The target is the SmtA protein from Pseudomonas syringae: MVLCHAVLEWLAEPYSILPVLRRLTQDDGWLSLAFYNRDALIYRNLLKGHFRKMRKNDMAGEKQSLTPQQPLDPRELATQLDGLWQVETRSGVRVFHDYMPLEFQARAELTDLLEMELAHRRHPAFAGLGRYLHWMCRPV

The starting design is a 67-residue minibinder: MDIDKLESVLLEIYFKSKEGEEKEIEIEIDGKKYKLYVFRVGLTALIVDVTNKELVKEYKKILEEIR

Predicted complex (target, then binder):
Amino acid sequence: MVLCHAVLEWLAEPYSILPVLRRLTQDDGWLSLAFYNRDALIYRNLLKGHFRKMRKNDMAGEKQSLTPQQPLDPRELATQLDGLWQVETRSGVRVFHDYMPLEFQARAELTDLLEMELAHRRHPAFAGLGRYLHWMCRPV
Amino acid sequence: MDIDKLESVLLEIYFKSKEGEEKEIEIEIDGKKYKLYVFRVGLTALIVDVTNKELVKEYKKILEEIR
């Protein structure tokens, strides 16, 4: 198994590592791919009422950075995987925790948070809200 | 493959790691051992298999930009 977690969003060319990952993965192997989810950033900013920020982002585009910690669009990444990888499972990582009011976060037991996050990570309505997405992939 | 066990371990890392923490951990999935480098940066935990030299090369470029 090859693991590549929270790496792509830091690269100047996020998808340039995908051919490297394919070469490193055995034909009967797995890729564990995790990445910062753009949909989660958008949703969180909308919940906070950051509407000017959201409009400015759409109009101006993303500001270029040498070390961008920028979230990836899951639909764009899926297009880049096509022909090289089959995504077998799609899970969200922290699908509700990062949206909780801070008072509820502070009071929650860690073991309860882990249990509930794990139980709901593939829920059709919640998985796409994960702060990170975790995709288990097989080579094509 | 035991994906549920893998995701349980990774979720614990995401919740339990502290800002700026760097460590190597070993995990076992389906009887195979993996050496993982974990680096916690803000909302992100950079997690890579350190036995993979080409991936480590790309990862080192990222670390130089963060530090």

The binder's first helix lies against target Met136, His134 and a helical surface running from Leu110 to Arg121. Its third strand pairs with the target backbone at His5, and its second helix meets target Trp10, Ile17 and Leu24. All structures and binding effects described here are model predictions, not experimental observations. Each round substitutes binder residues in the best design so far and is compared with that design.

Round 1 changes leucine 10 to valine, tyrosine 14 to isoleucine and alanine 45 to methionine, with no appreciable effect on predicted binding. In the first helix, Val10 adds target His134 to its His5 contact, and Ile14 reaches beyond target Val93 to Arg94 and Tyr132. Met45 makes backbone hydrogen bonds with target Trp10 and Tyr132. Losses elsewhere, including the hydrogen bond from binder Glu7 to His134, may offset these gains. The starting design is retained.

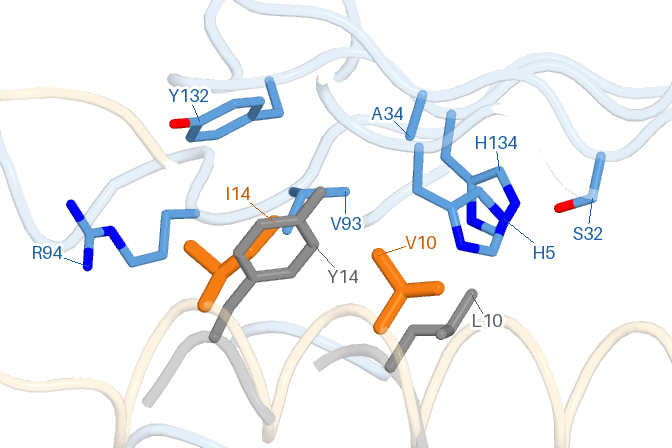
Tyrosine 14 to isoleucine and leucine 10 to valine near target His5, Val93 and His134, with old side chains gray, new ones orange and target residues blue. Each close-up shows one of several predicted models, with close polar atoms joined by dashes; the text goes by what most predictions agree on, which may be fewer bonds.

In round 2, valine 9 to isoleucine and leucine 46 to phenylalanine are together predicted to boost binding. Position 9 has no stable target contact before or after. On the third strand, Phe46 keeps the leucine's contacts with target Ala6 and Val7 and adds Trp10. Aromatic packing is a plausible contributor, although neither substitution is tested alone. This becomes the best design so far.

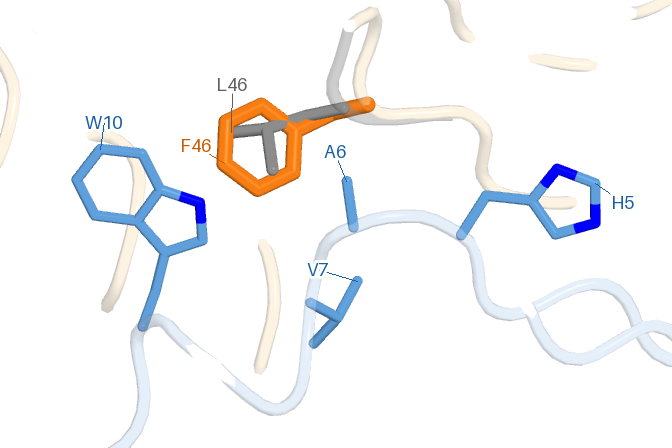
Leucine 46 to phenylalanine beside target Ala6, Val7 and Trp10.

Round 3, leucine 55 to tyrosine, is predicted to diminish binding and is discarded. This second-helix residue trades target Cys4 for Val2 and Leu24, hydrogen-bonding to the latter's backbone. Binder Ile47 loses its backbone pairing with target His5, and binder Glu54 its salt bridge to Arg23, suggesting that the larger ring shifts the binder.

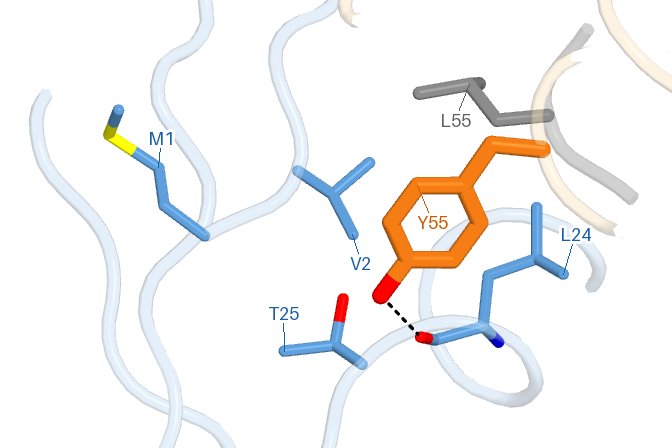
Leucine 55 to tyrosine near target Val2 and Leu24, with the old binder superimposed on the new pose.

Phenylalanine 15 to proline, in round 4, is also predicted to diminish binding. The phenylalanine contacts target Arg94, His97, Leu110, Leu114 and Glu117, whereas proline reaches only Leu110. Proline also lacks the amide hydrogen that a helix needs, and local distortion may explain why binder Tyr14 and Lys16 lose contacts too. Phe15 stays.

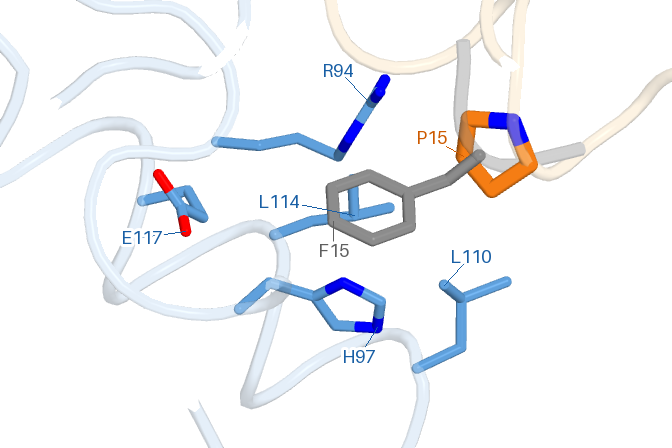
Phenylalanine 15 to proline among target Arg94, His97, Leu110, Leu114 and Glu117.

Round 5 pairs leucine 6 to methionine with leucine 43 to methionine, and predicted binding diminishes. Met6 still touches target Met1 but exchanges Met136 for Leu3. In the binder loop, Met43 keeps a backbone hydrogen bond to target Arg94 but stops packing against Arg131 and Tyr132. Branched leucine may fit these surfaces better than flexible methionine, though either substitution could be responsible. Neither is kept.

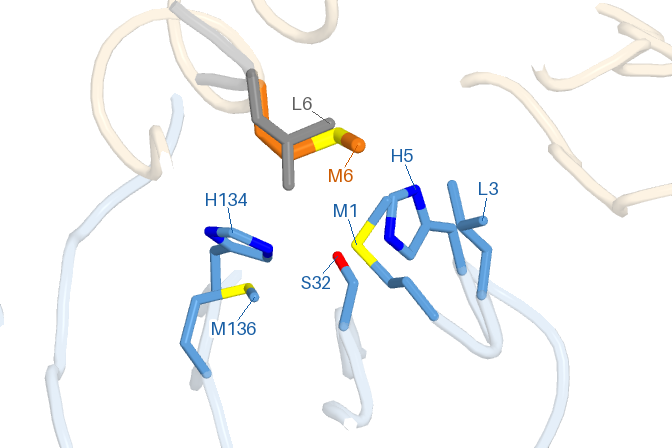
Leucine 6 to methionine near target Met1, Leu3 and Met136.

In round 6, leucine 10 to aspartate leaves predicted binding about the same. The leucine rests against target His5 and His134; aspartate gives up His134 but hydrogen-bonds to His5. Histidine can support either packing or polar contacts, which may explain the even exchange. Leu10 is retained.

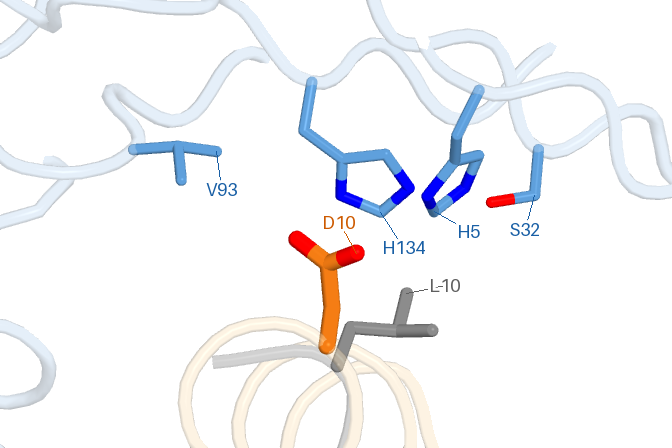
Leucine 10 to aspartate beside target His5 and His134.

Round 7 combines leucine 6 to glutamine with leucine 55 to tyrosine, a pair predicted to diminish binding sharply. Gln6 keeps target Met1 and Met136 and hydrogen-bonds to Ser32. Tyr55 spreads across target Leu3, Cys4, Leu21 and Leu24, while binder Ile47 again loses its pairing with His5. The drop exceeds that for Tyr55 alone, suggesting an added cost from placing a polar amide among methionines. Both are discarded.

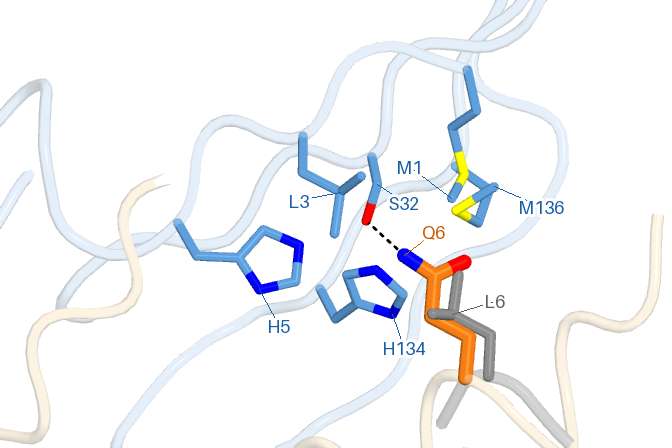
Leucine 6 to glutamine near target Met1, Ser32 and Met136.

Leucine 10 to lysine and isoleucine 47 to valine, in round 8, are predicted to diminish binding and are not kept. Lys10 retains target His5 and swaps His134 for Val93, while Val47 preserves both packing and backbone pairing with His5. Since aspartate is tolerated at position 10, polarity alone is an unlikely cause. Lysine's length or positive charge, or the smaller valine, may be responsible.

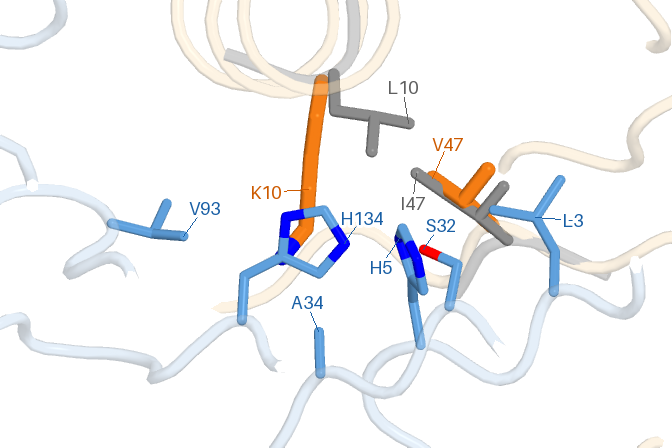
Leucine 10 to lysine and isoleucine 47 to valine around target His5, Val93 and His134.

Round 9, phenylalanine 46 to isoleucine, makes little difference to predicted binding. Isoleucine keeps target Ala6 but loses Val7 and Trp10, while binder Ile47 gains target Leu3. The ring therefore seems dispensable, which weakens the aromatic explanation for round 2. Phe46 remains in place.

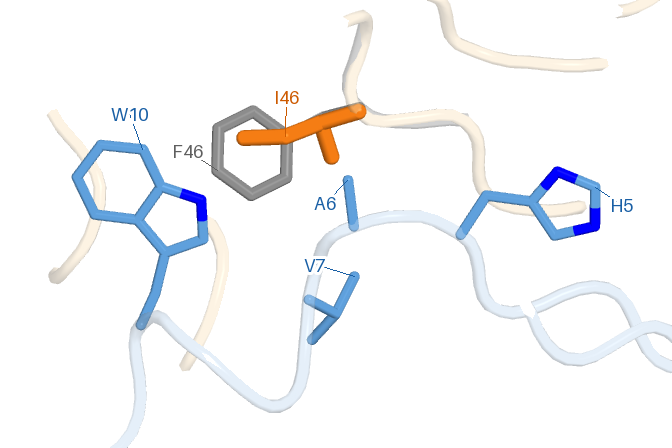
Phenylalanine 46 to isoleucine beside target Ala6, Val7 and Trp10.

Round 10 changes glutamate 7 to arginine, valine 48 to methionine and glutamate 65 to arginine, and predicted binding diminishes sharply. Glu7 forms salt bridges with target Arg121 and Arg122; Arg7 brings a like charge to them, although it hydrogen-bonds to Thr89, Ser91 and His134. Position 48 goes from marginal contact to none, and Arg65 gains hydrogen bonds to the target backbone at Trp10 and Leu66. Charge repulsion is the likeliest cause, and all three are discarded.

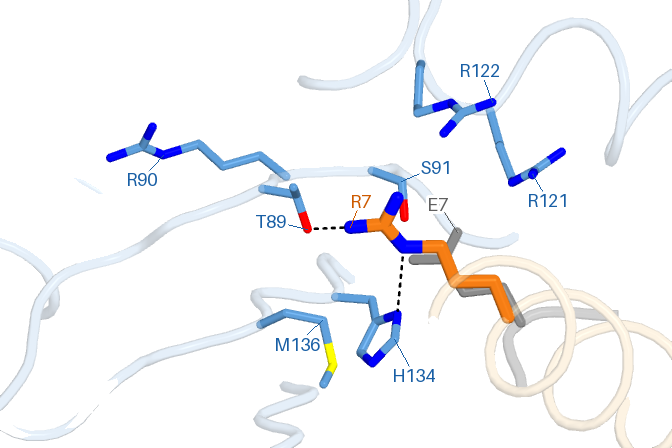
Glutamate 7 to arginine near target Ser91, Arg121, Arg122 and His134.

In round 11, alanine 45 to valine, glutamate 58 to isoleucine and glutamate 65 to lysine are jointly predicted to boost binding. Position 45 only grazes the target, and position 65 has no stable contact with either residue. Ile58 meets target Ile17, as the glutamate does, but offers a better-matched nonpolar surface. Binder Thr44 gains a backbone hydrogen bond to target Tyr132 while Ile47 loses its pairing with His5, so that pairing appears nonessential. The contributions cannot be separated, and all three are carried forward.

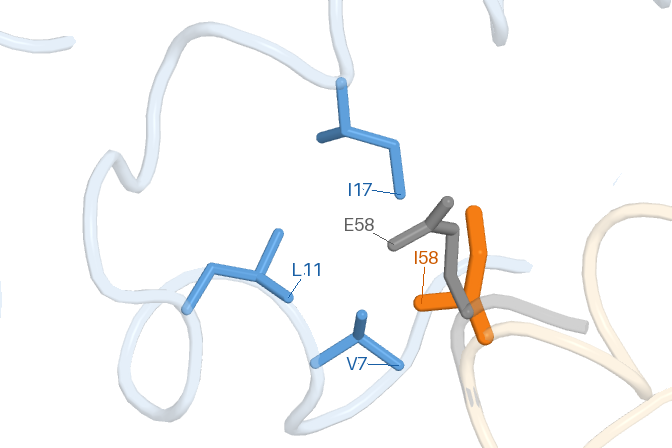
Glutamate 58 to isoleucine near target Val7, Leu11 and Ile17.

Glutamate 7 to valine and isoleucine 62 to tyrosine, in round 12, are predicted to diminish binding greatly. Val7 loses the salt bridges to target Arg121 and Arg122 and the hydrogen bonds to Ser91 and His134. Tyr62 leaves target Val7 and Trp10 for Ser16 and Ile17, keeping Leu11. The result again points to Glu7, though the bulky tyrosine may share the cost. Neither is kept.

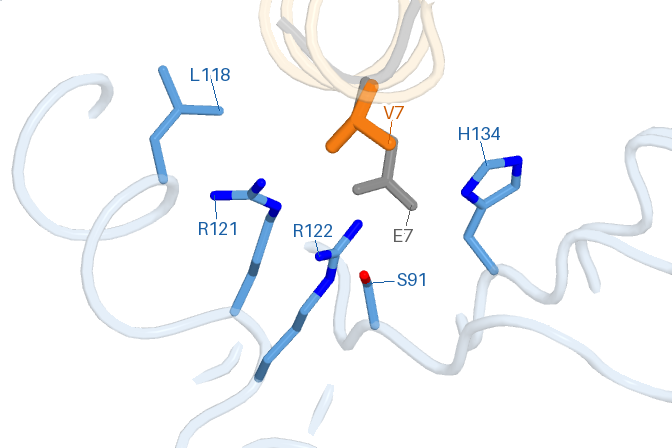
Glutamate 7 to valine near target Ser91, Arg121, Arg122 and His134.

Round 13, leucine 63 to isoleucine, is predicted to boost binding and gives a new best design so far. Neither side chain makes stable target contact, but binder Tyr59, one helical turn away, gains packing against target Val7 and a hydrogen bond to the His5 backbone. The effect is presumably indirect, perhaps through the seating of the second helix.

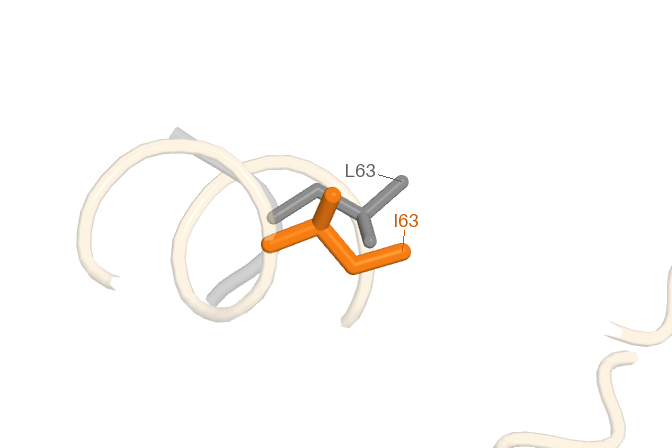
Leucine 63 to isoleucine, with no target residue close enough to be drawn.

Round 14 changes glutamate 12 to leucine and isoleucine 58 to valine, and predicted binding diminishes. Leu12 only brushes target Leu114, which the glutamate packs against. Val58 still meets target Ile17, with one carbon fewer. Looser packing at either site could account for the decline, and both are discarded.

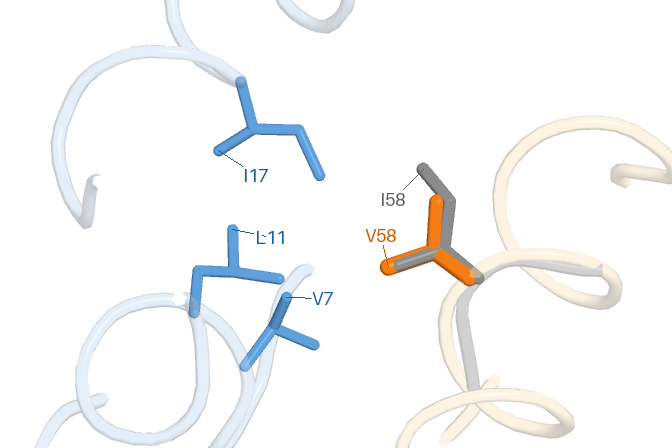
Isoleucine 58 to valine near target Val7, Leu11 and Ile17.

In round 15, tyrosine 59 to glutamate leaves predicted binding essentially unchanged. Glutamate keeps the contact with target Val7 but loses the hydrogen bond to the His5 backbone, so that bond alone is unlikely to explain round 13. Tyr59 is retained.

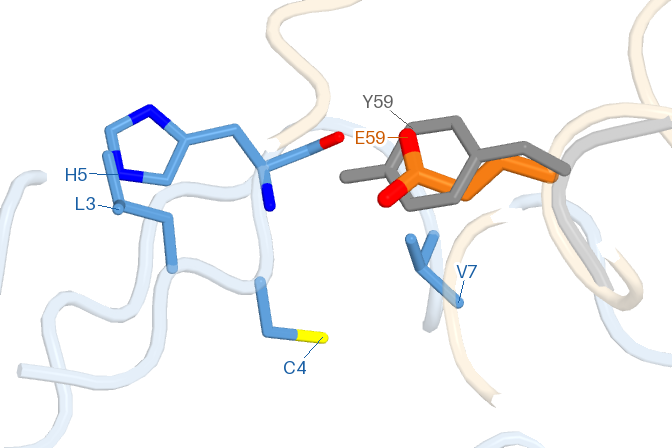
Tyrosine 59 to glutamate beside target His5 and Val7.

Leucine 55 to serine, in round 16, is predicted to diminish binding and is discarded. The leucine now sits against target Leu21 and Leu24, whereas serine only grazes Leu3, and binder Glu54 again loses its salt bridge to Arg23. Together with the tyrosine result, this suggests that the site suits a medium-sized nonpolar side chain.

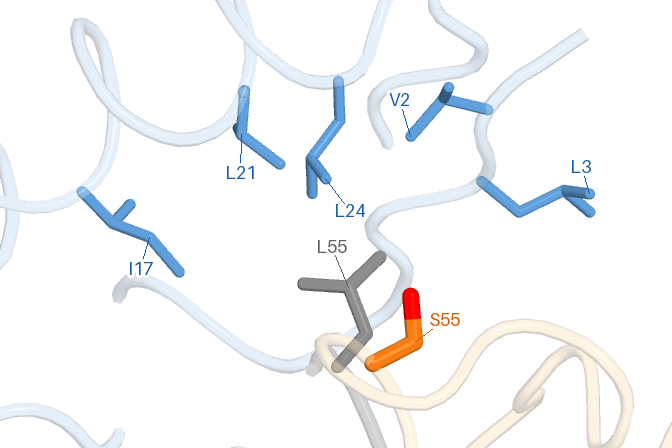
Leucine 55 to serine near target Leu3, Leu21 and Leu24.

Round 17, leucine 11 to arginine, has little effect on predicted binding and is not adopted. Arginine gives up target Leu114 and Glu117, keeps Leu118, reaches Arg121 and hydrogen-bonds to Ser91 and the Gly92 backbone. These gains may balance the lost packing and the hydrogen bond that binder Glu7 no longer makes to target His134.

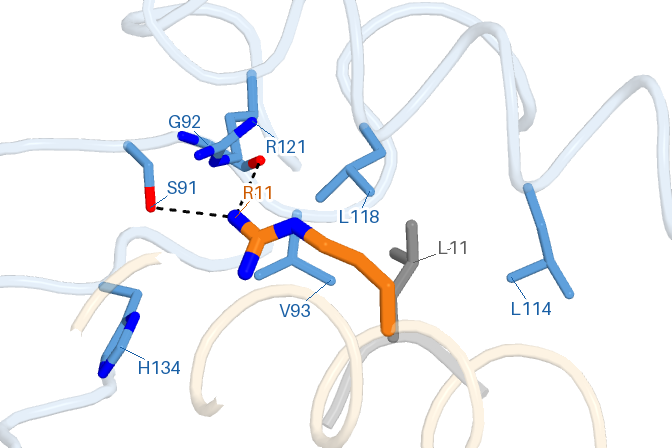
Leucine 11 to arginine among target Ser91, Gly92, Leu114, Leu118 and Arg121.

The best design overall is that of round 13: MDIDKLESILLEIYFKSKEGEEKEIEIEIDGKKYKLYVFRVGLTVFIVDVTNKELVKIYKKIIEKIR

It carries Ile9, Val45, Phe46, Ile58, Ile63 and Lys65. Its interface is confidently modelled, and it is predicted to bind far better than the starting design.

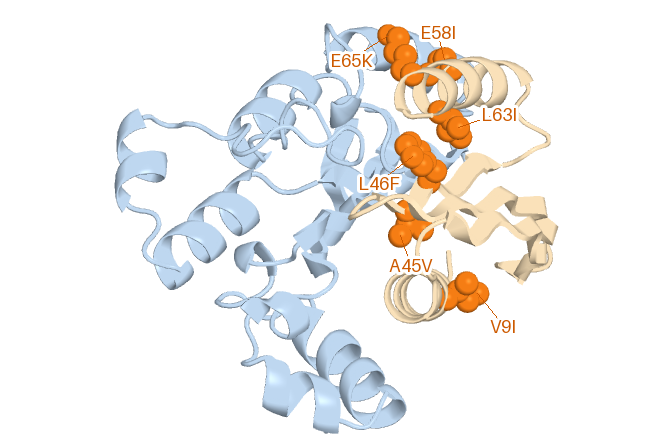
The whole final complex, with the target pale blue, the binder pale orange and side chains that differ from the start as orange spheres.

On the binder's first helix, the predictions favor glutamate at position 7, facing target Arg121 and Arg122, and leucine at position 6, against Met1 and Met136, although both are varied only alongside other substitutions. They also favor phenylalanine over proline at position 15, between target His97 and Leu114. On the second helix, they favor Leu55 against target Leu21 and Leu24, with weaker evidence for Ile58 against Ile17 and Ile62 against Val7 and Trp10. Ile63 helps without touching the target. Binder positions 10, 11, 46 and 59 each accept at least one quite different side chain. The predictions argue against removing or reversing the charge at position 7, placing proline within the first helix, or putting a bulky or small polar residue at position 55. Added hydrogen bonds do not reliably make up for lost charge pairing or nonpolar fit.